# Mutating a nanobody against an Ignavibacteria four helix bundle protein

Target, a four helix bundle protein from Ignavibacteria: MDKQQLLNRTKIFALEIINFVSLLPNNNVGNIISRQILKSGTSIGANYRAACRAKSKDDFRYKIKIVEEEADETLYWLQLIFESKILTDVLVEKLIKEADELTAIFTSISKTSRNS

Starting nanobody, numbered sequentially along the chain: QVQLQESGGGLVAAGGSLRLSCAASGNISSIAMTGWYRQAPGKERELVASIFATGYTYYADSVKGRFTISRDNAKNTVYLAMASLKPEDTAVYYCAARTRPTGDSFTLSGDSYLYWGQGTQVTVSS

Modelled complex:
């Protein structure tokens, strides 16, 4: 997967998260989780974009670590939504799979960047 | 409460086209997402396409480029235009609408806010 493909993939994921939160309940629990997942889910692409413009190898490694953490946090929120039964639509399962794949991708990039 | 009525299924030759309709009634202003799901014999139900109240659309990879979901707000109807149909598309197609839960509950079941139509059969002959 090249850089441009991953930039696009993370943007698509962010758009999916933005629309997905409209399905969460309009109450204290739903509004808190919506805010958290909106932040973490859109930050994956935003920080990867910044990593692609890094000014040094150290800057790149720092930003990729942030991307990895945001992807893993987003995975956590989606799992919590599904396991708490707040929302159990197959769309949530698709988003869990994508968040897990993105986490794995950025974990691999982070490990590779540490070896250089 | 939301009621959904599918129509437009039938028998079609491979490579053909079909348009499914999902007419919604009841508390339609509460609908946050309408989706088309399908279930072939012996397989799990899968999401095919969905359209959010915002107009944002989602498609399963297996139907991208061949299927189009759209909404006519004047008729409260969501459509699935299916083109380049394959025998693998043979299934019962279900319309489903998800409303956004409201209130002061922390343990709302997602199933309490998901409404299904009765399904329409699509059969694609080789």
């Amino acid at each position: 997967m090249d850089k441009q493909q991953l930039l696009n993939r993370t943007k698509i994921f962010a758009l999916e998260i933005i629309n997905f939160v409209s399905l969460l309940p309009n109450n204290n629990v739903g509004n808190i989780i919506s805010r958290q997942i909106l932040k973490s889910g859109t930050s994956i692409g935003a920080n990867y974009r910044a990593a692609c413009r890094a000014k040094s190898k150290d800057d790149f490694r720092y930003k990729i670590k942030i991307v990895e953490e945001e992807a893993d946090e987003t995975l956590y929120w989606l799992q919590l939504i599904f396991e708490s039964k707040i929302l159990t639509d197959v769309l949530v399962e698709k988003l869990i799979k994508e968040a897990d794949e993105l986490t794995a991708i950025f974990t691999s990039i982070s490990k590779t960047s540490r070896n250089s | 409460q939301v009621q959904l009525q599918e129509s437009g299924g039938g028998l079609v030759a491979a490579g053909g086209s079909l348009r499914l309709s999902c007419a919604a009634s009841g508390n339609i202003s509460s609908i946050a997402m309408t989706g088309w799901y399908r279930q072939a014999p012996g397989k799990e139900r899968e999401l095919v396409a969905s359209i959010f109240a915002t107009g944002y659309t989602y498609y399963a990879d297996s139907v991208k480029g061949r299927f189009t979901i759209s909404r006519d707000n004047a008729k409260n109807t969501v459509y699935l235009a299916m083109a380049s149909l394959k025998p693998e598309d043979t299934a019962v197609y279900y319309c489903a609408a998800r409303t956004r839960p409201t209130g002061d509950s922390f343990t709302l079941s997602g199933d309490s806010y998901l409404y299904w139509g009765q399904g329409t059969q699509v059969t694609v002959s080789s």

All structures and binding outcomes here were predicted by computation, and none was measured in an assay.

## Round 1: P101D+S105D

If P101D+S105D went ahead, the starting design was predicted to remain the better binder. In CDR3, D101 kept proline's backbone hydrogen bond to target N26 but lost its contact with target P25. The backbone bond from position 105 to target N27 also went, and binder F106 left target V29. Added negative charge may have suited this uncharged stretch poorly.

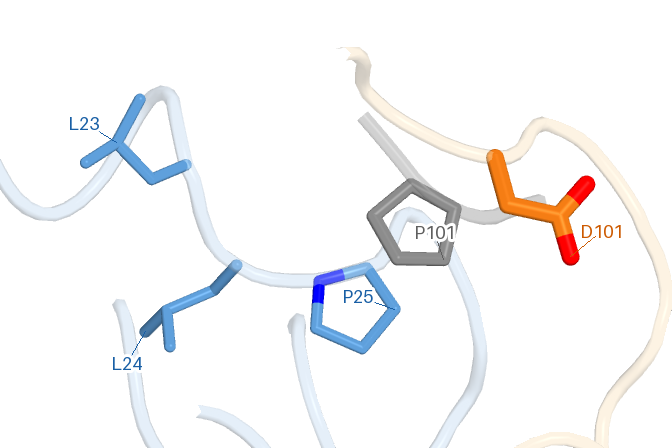
P101D near target L23, L24 and P25, with the old side chain gray, the new one orange and target residues blue. Dashes in these pictures mark polar contacts in a single prediction; only those that persist from model to model count as bonds in the text.

## Round 2: S105T+S109V

When S105T+S109V was introduced into the incumbent, predicted binding declined. Both CDR3 serines became beta-branched residues, which restrict backbone shape. That may be why T105 lost the backbone bond to target N27. V109, like the serine, only grazed target K85.

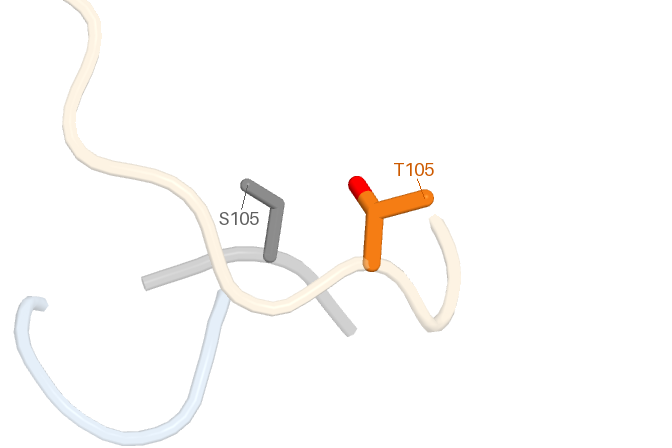
S105T, with the old binder overlaid on the new pose and no target residue close enough to draw.

## Round 3: T54I+G110T

The predicted effect of T54I+G110T was detrimental. In CDR2, I54 still touched target N19 but had no hydroxyl to keep the hydrogen bond. In CDR3, T110 improved on glycine's faint contacts, reaching target P25 and bonding to the backbone of target I86. However, binder Y56 left target L15, and binder R98 lost packing against target L23 and D89. The losses apparently outweighed the gains.

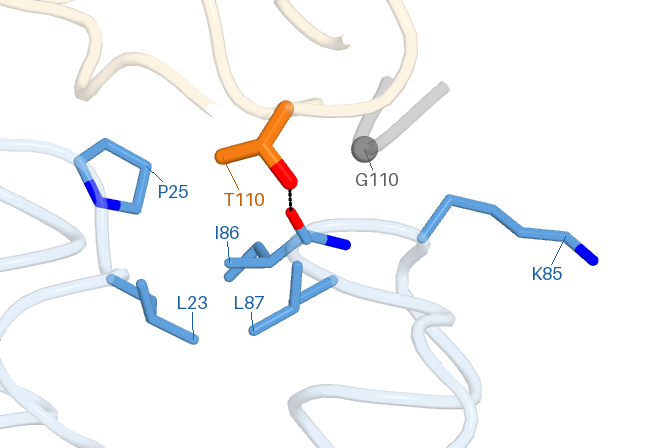
G110T with target L23, P25, K85, I86 and L87.

## Round 4: Y58I+G110A

Of the incumbent and the Y58I+G110A variant, the better predicted binder was the variant. In CDR2, Y58 had leaned on target K94 alone, whereas the compact, hydrophobic I58 fitted among target E16, L91 and K94. A110 made a backbone hydrogen bond to target I86 and rested against L87. Binder S109 also bonded to the backbone of target K85, and binder F52 reached target F20. Both mutations were carried forward, and either could have been responsible.

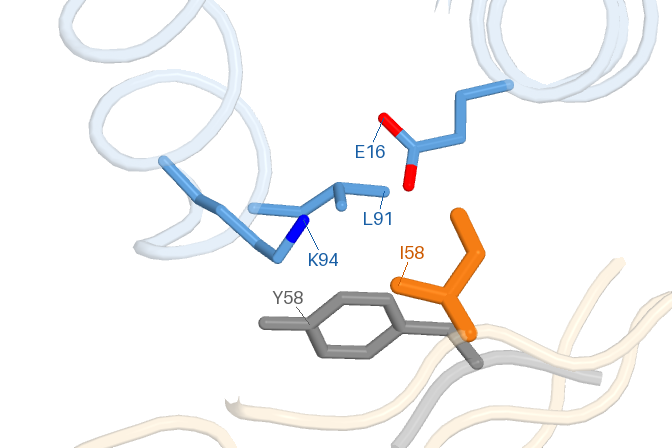
Y58I with target E16, L91 and K94.

## Round 5: D104Y

With D104Y in place, predicted binding was stronger than for the incumbent. This CDR3 aspartate had made no lasting contact, while tyrosine lay against target N27. The backbone bond to target N26 shifted from binder P101 to S105, and P101 left target P25. The gain could have reflected removal of the charge rather than the ring itself. D104Y was kept.

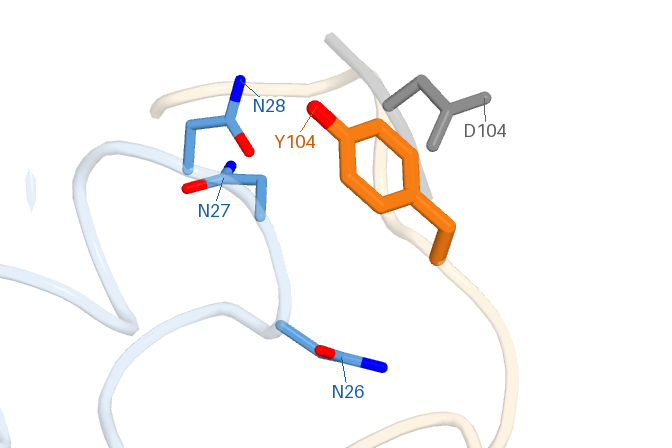
D104Y near target N26, N27 and N28, with the old binder overlaid on the new pose.

## Round 6: I58L+S109K

If I58L+S109K went ahead, the incumbent was expected to be the far better binder. Leucine, branched differently from isoleucine, retained target E16 and L91 but missed K94. K109 lost serine's bond to the backbone of target K85, where another positive charge may have been unwelcome. Binder S105 and A110 lost their backbone bonds to the target too, suggesting a wider loosening of CDR3.

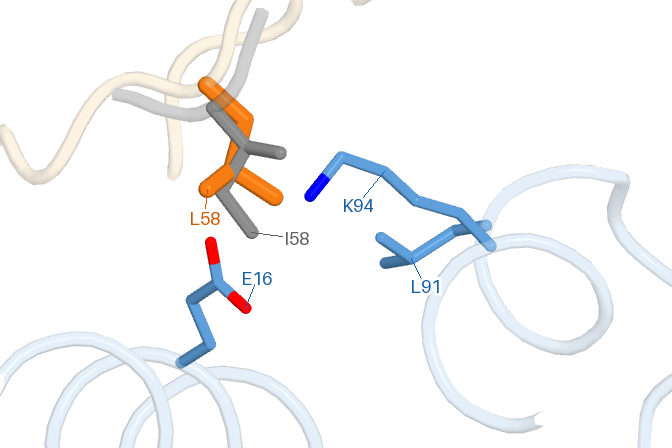
I58L with target E16, L91 and K94.

## Round 7: I58T+Y104D

When I58T+Y104D was introduced, modelled binding declined. The smaller, polar T58 gave up target L91 and K94 and only brushed E16. Restoring D104 removed the ring's contact with target N27 and returned the bond with target N26 to binder P101.

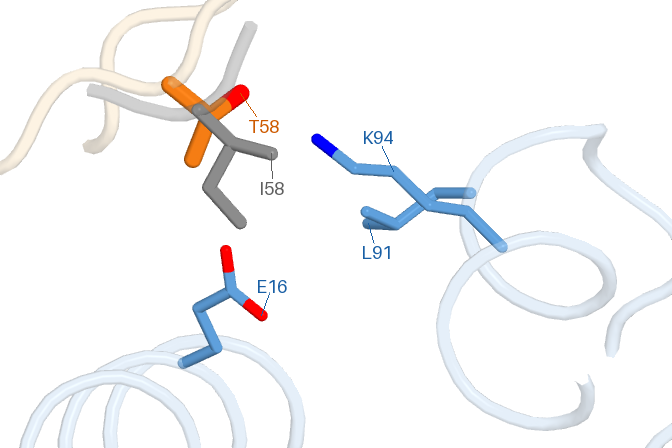
I58T with target E16, L91 and K94.

## Round 8: Y104D+D111G

The computed effect of Y104D+D111G was detrimental. D104 only skimmed target N27, and G111, also in CDR3, dropped a faint contact with target T88. Binder S105 and A110 lost their backbone bonds to the target, perhaps partly because glycine made the loop more flexible.

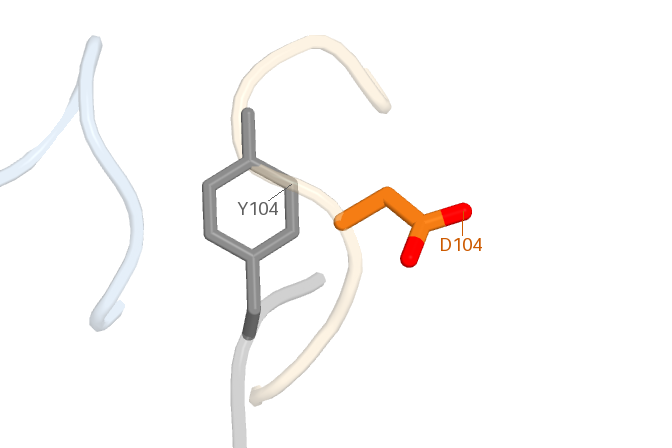
Y104D, with the old binder overlaid on the new pose and no target residue near enough to show.

## Round 9: R98Y+R100Q

Between the incumbent and the R98Y+R100Q variant, the predictions favored the variant. In CDR3, Y98 preserved arginine's packing against target L23, L87 and D89, replacing the D89 salt bridge with a hydrogen bond. Q100 kept the bond to the target backbone at L24 and added one at S22. An aromatic ring plausibly suited the leucines, and an amide the exposed backbone, though neither was tested alone. Both were carried forward.

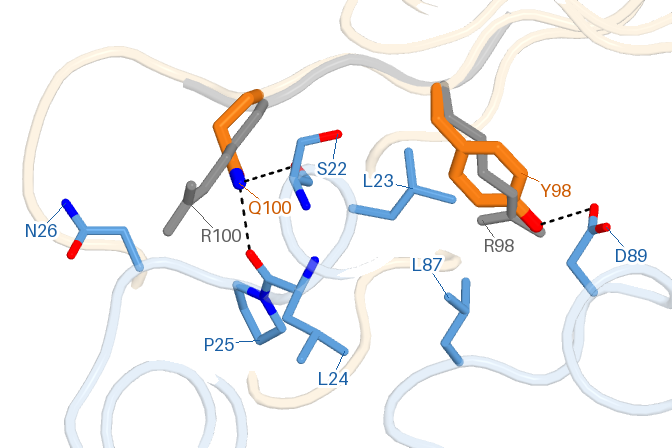
R98Y+R100Q with target residues including S22, L23, L24, L87 and D89.

## Round 10: T54G+S109G

With T54G+S109G in place, predicted binding was far weaker than for the incumbent. Each glycine removed a hydroxyl, so position 54 lost its bond to target N19, and position 109 its bond to the backbone of target K85. Binder G103, S105 and T107 also lost backbone bonds to the target's N26–N27 loop.

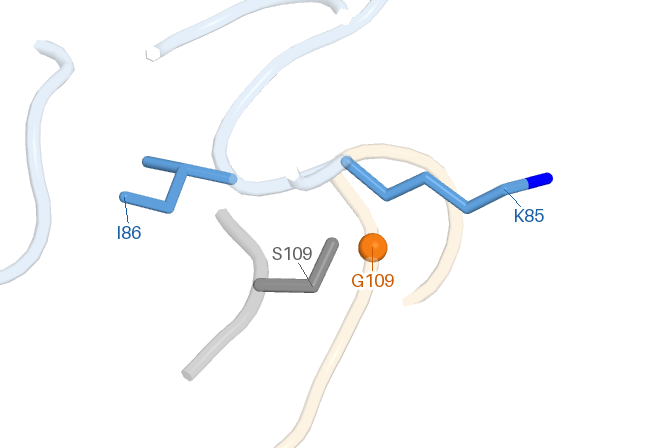
S109G with target K85 and I86.

## Round 11: Y98F+D111I

If Y98F+D111I went ahead, the incumbent was predicted to stay the better binder. F98 retained the ring's packing but could not hydrogen bond to target D89. I111 lost the bond that D111 had by then formed with target T88. These neighboring polar residues seemed to prefer polar partners.

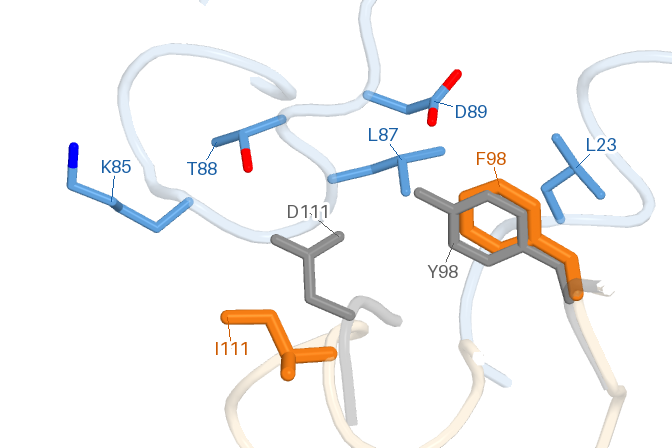
Y98F+D111I with target L23, K85, L87, T88 and D89.

## Round 12: Y104N

When Y104N was introduced, predicted binding held steady. Asparagine gave up the packing against target N27 and only grazed target N26, which lost its bond to binder G103. The ring thus looked dispensable, suggesting that D104Y had helped mainly by removing aspartate. The incumbent kept Y104.

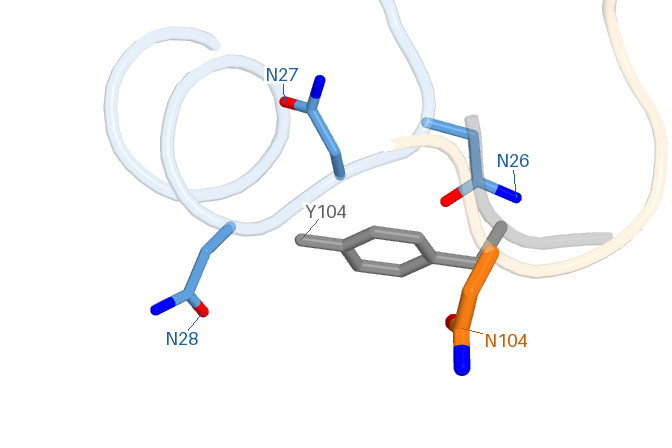
Y104N with target N26, N27 and N28.

## Round 13: M33F+Y59N

The predicted effect of M33F+Y59N was severely detrimental. M33 in CDR1 had rested against target L23, while Y59 in CDR2 had hardly reached target K94. A rigid ring might not fit where flexible methionine did, but the variant could not be placed reliably, leaving no contacts to explain the result.

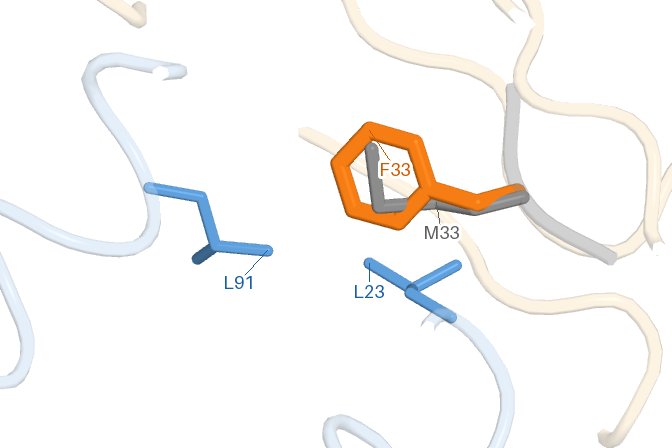
M33F with target L23 and L91.

## Round 14: Y56R+D111T

Of the incumbent and the Y56R+D111T variant, the better predicted binder was the incumbent, by a wide margin. Y56 in CDR2 had covered target L15, E16 and N19, and D111 had bonded to target T88. Losing a flat ring against that helix may have mattered, but the modelled complex was too uncertain to tell.

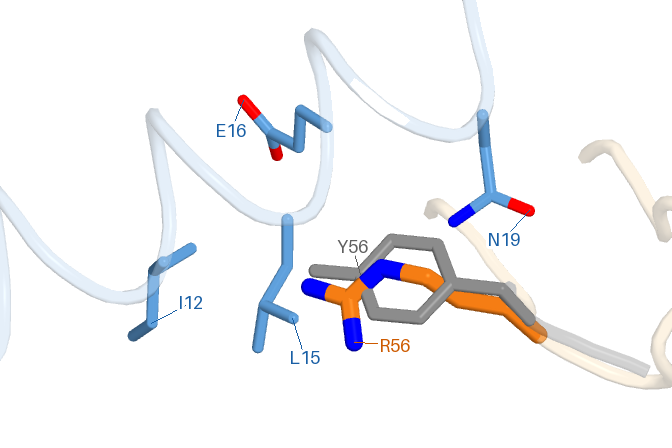
Y56R with target I12, L15, E16 and N19.

## Round 15: F52W

With F52W in place, predicted binding was about the same as for the incumbent. The larger CDR2 ring kept target N19, F20 and L23 and added L91. Meanwhile, binder M33 lost target L23, and binder I58 lost target L91 and K94. Tryptophan apparently gained contact at its neighbors' expense, and F52 stayed.

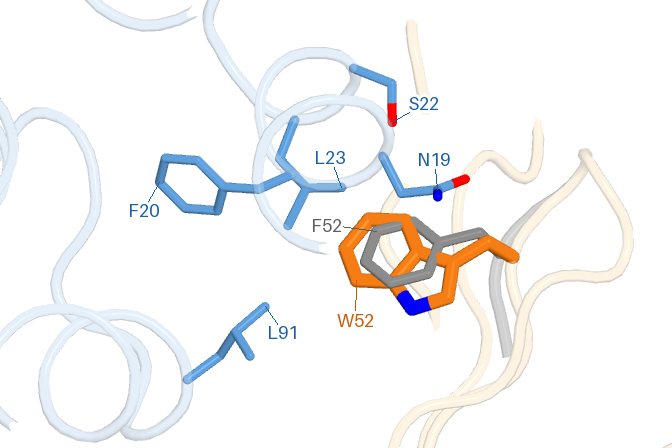
F52W with target N19, F20, S22, L23 and L91.

## The final design and what this target wants

The best design came from round 9 and carried Y58I+R98Y+R100Q+D104Y+G110A. It was predicted to bind far better than the start, with a confidently modelled interface.

Final sequence: QVQLQESGGGLVAAGGSLRLSCAASGNISSIAMTGWYRQAPGKERELVASIFATGYTIYADSVKGRFTISRDNAKNTVYLAMASLKPEDTAVYYCAAYTQPTGYSFTLSADSYLYWGQGTQVTVSS

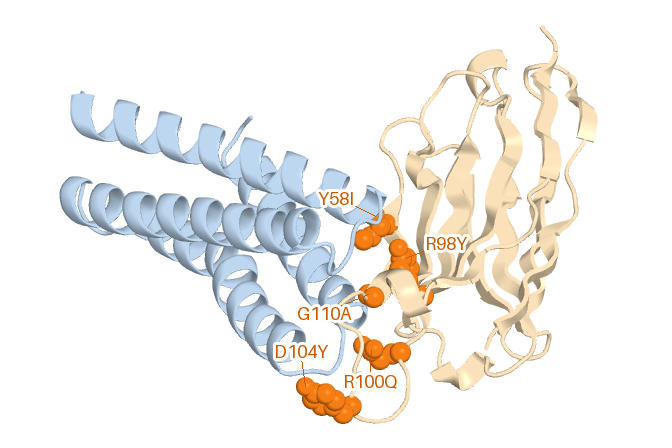
The final complex, with the target pale blue, the binder pale orange and side chains that differ from the start as orange spheres.

On the target's helices, the predictions favored closely fitted hydrophobic side chains: binder M33, F52 and Y98 around target L23, binder Y56 over target L15 and E16, and binder I58 against target L91 and K94. Framework residues Y37 and L47, never mutated, covered target D89 to L91.

Around that patch, they favored hydrogen bonding side chains, pairing binder T54, Y98 and D111 with target N19, D89 and T88, respectively. Binder Q100 and S109 bonded to the target's backbone, while the CDR3 backbone held target N26, N27 and, through the small A110, I86. Neutral tyrosine or asparagine served about equally at binder position 104.

The predictions disfavored aspartate at binder position 104, and extra bulk at 52 brought no gain. With less certainty, because the mutations came in pairs, they also argued against aspartate at 101 or 105, removing the hydroxyls at 54, 98 or 109, and replacing M33, Y56, I58 or D111.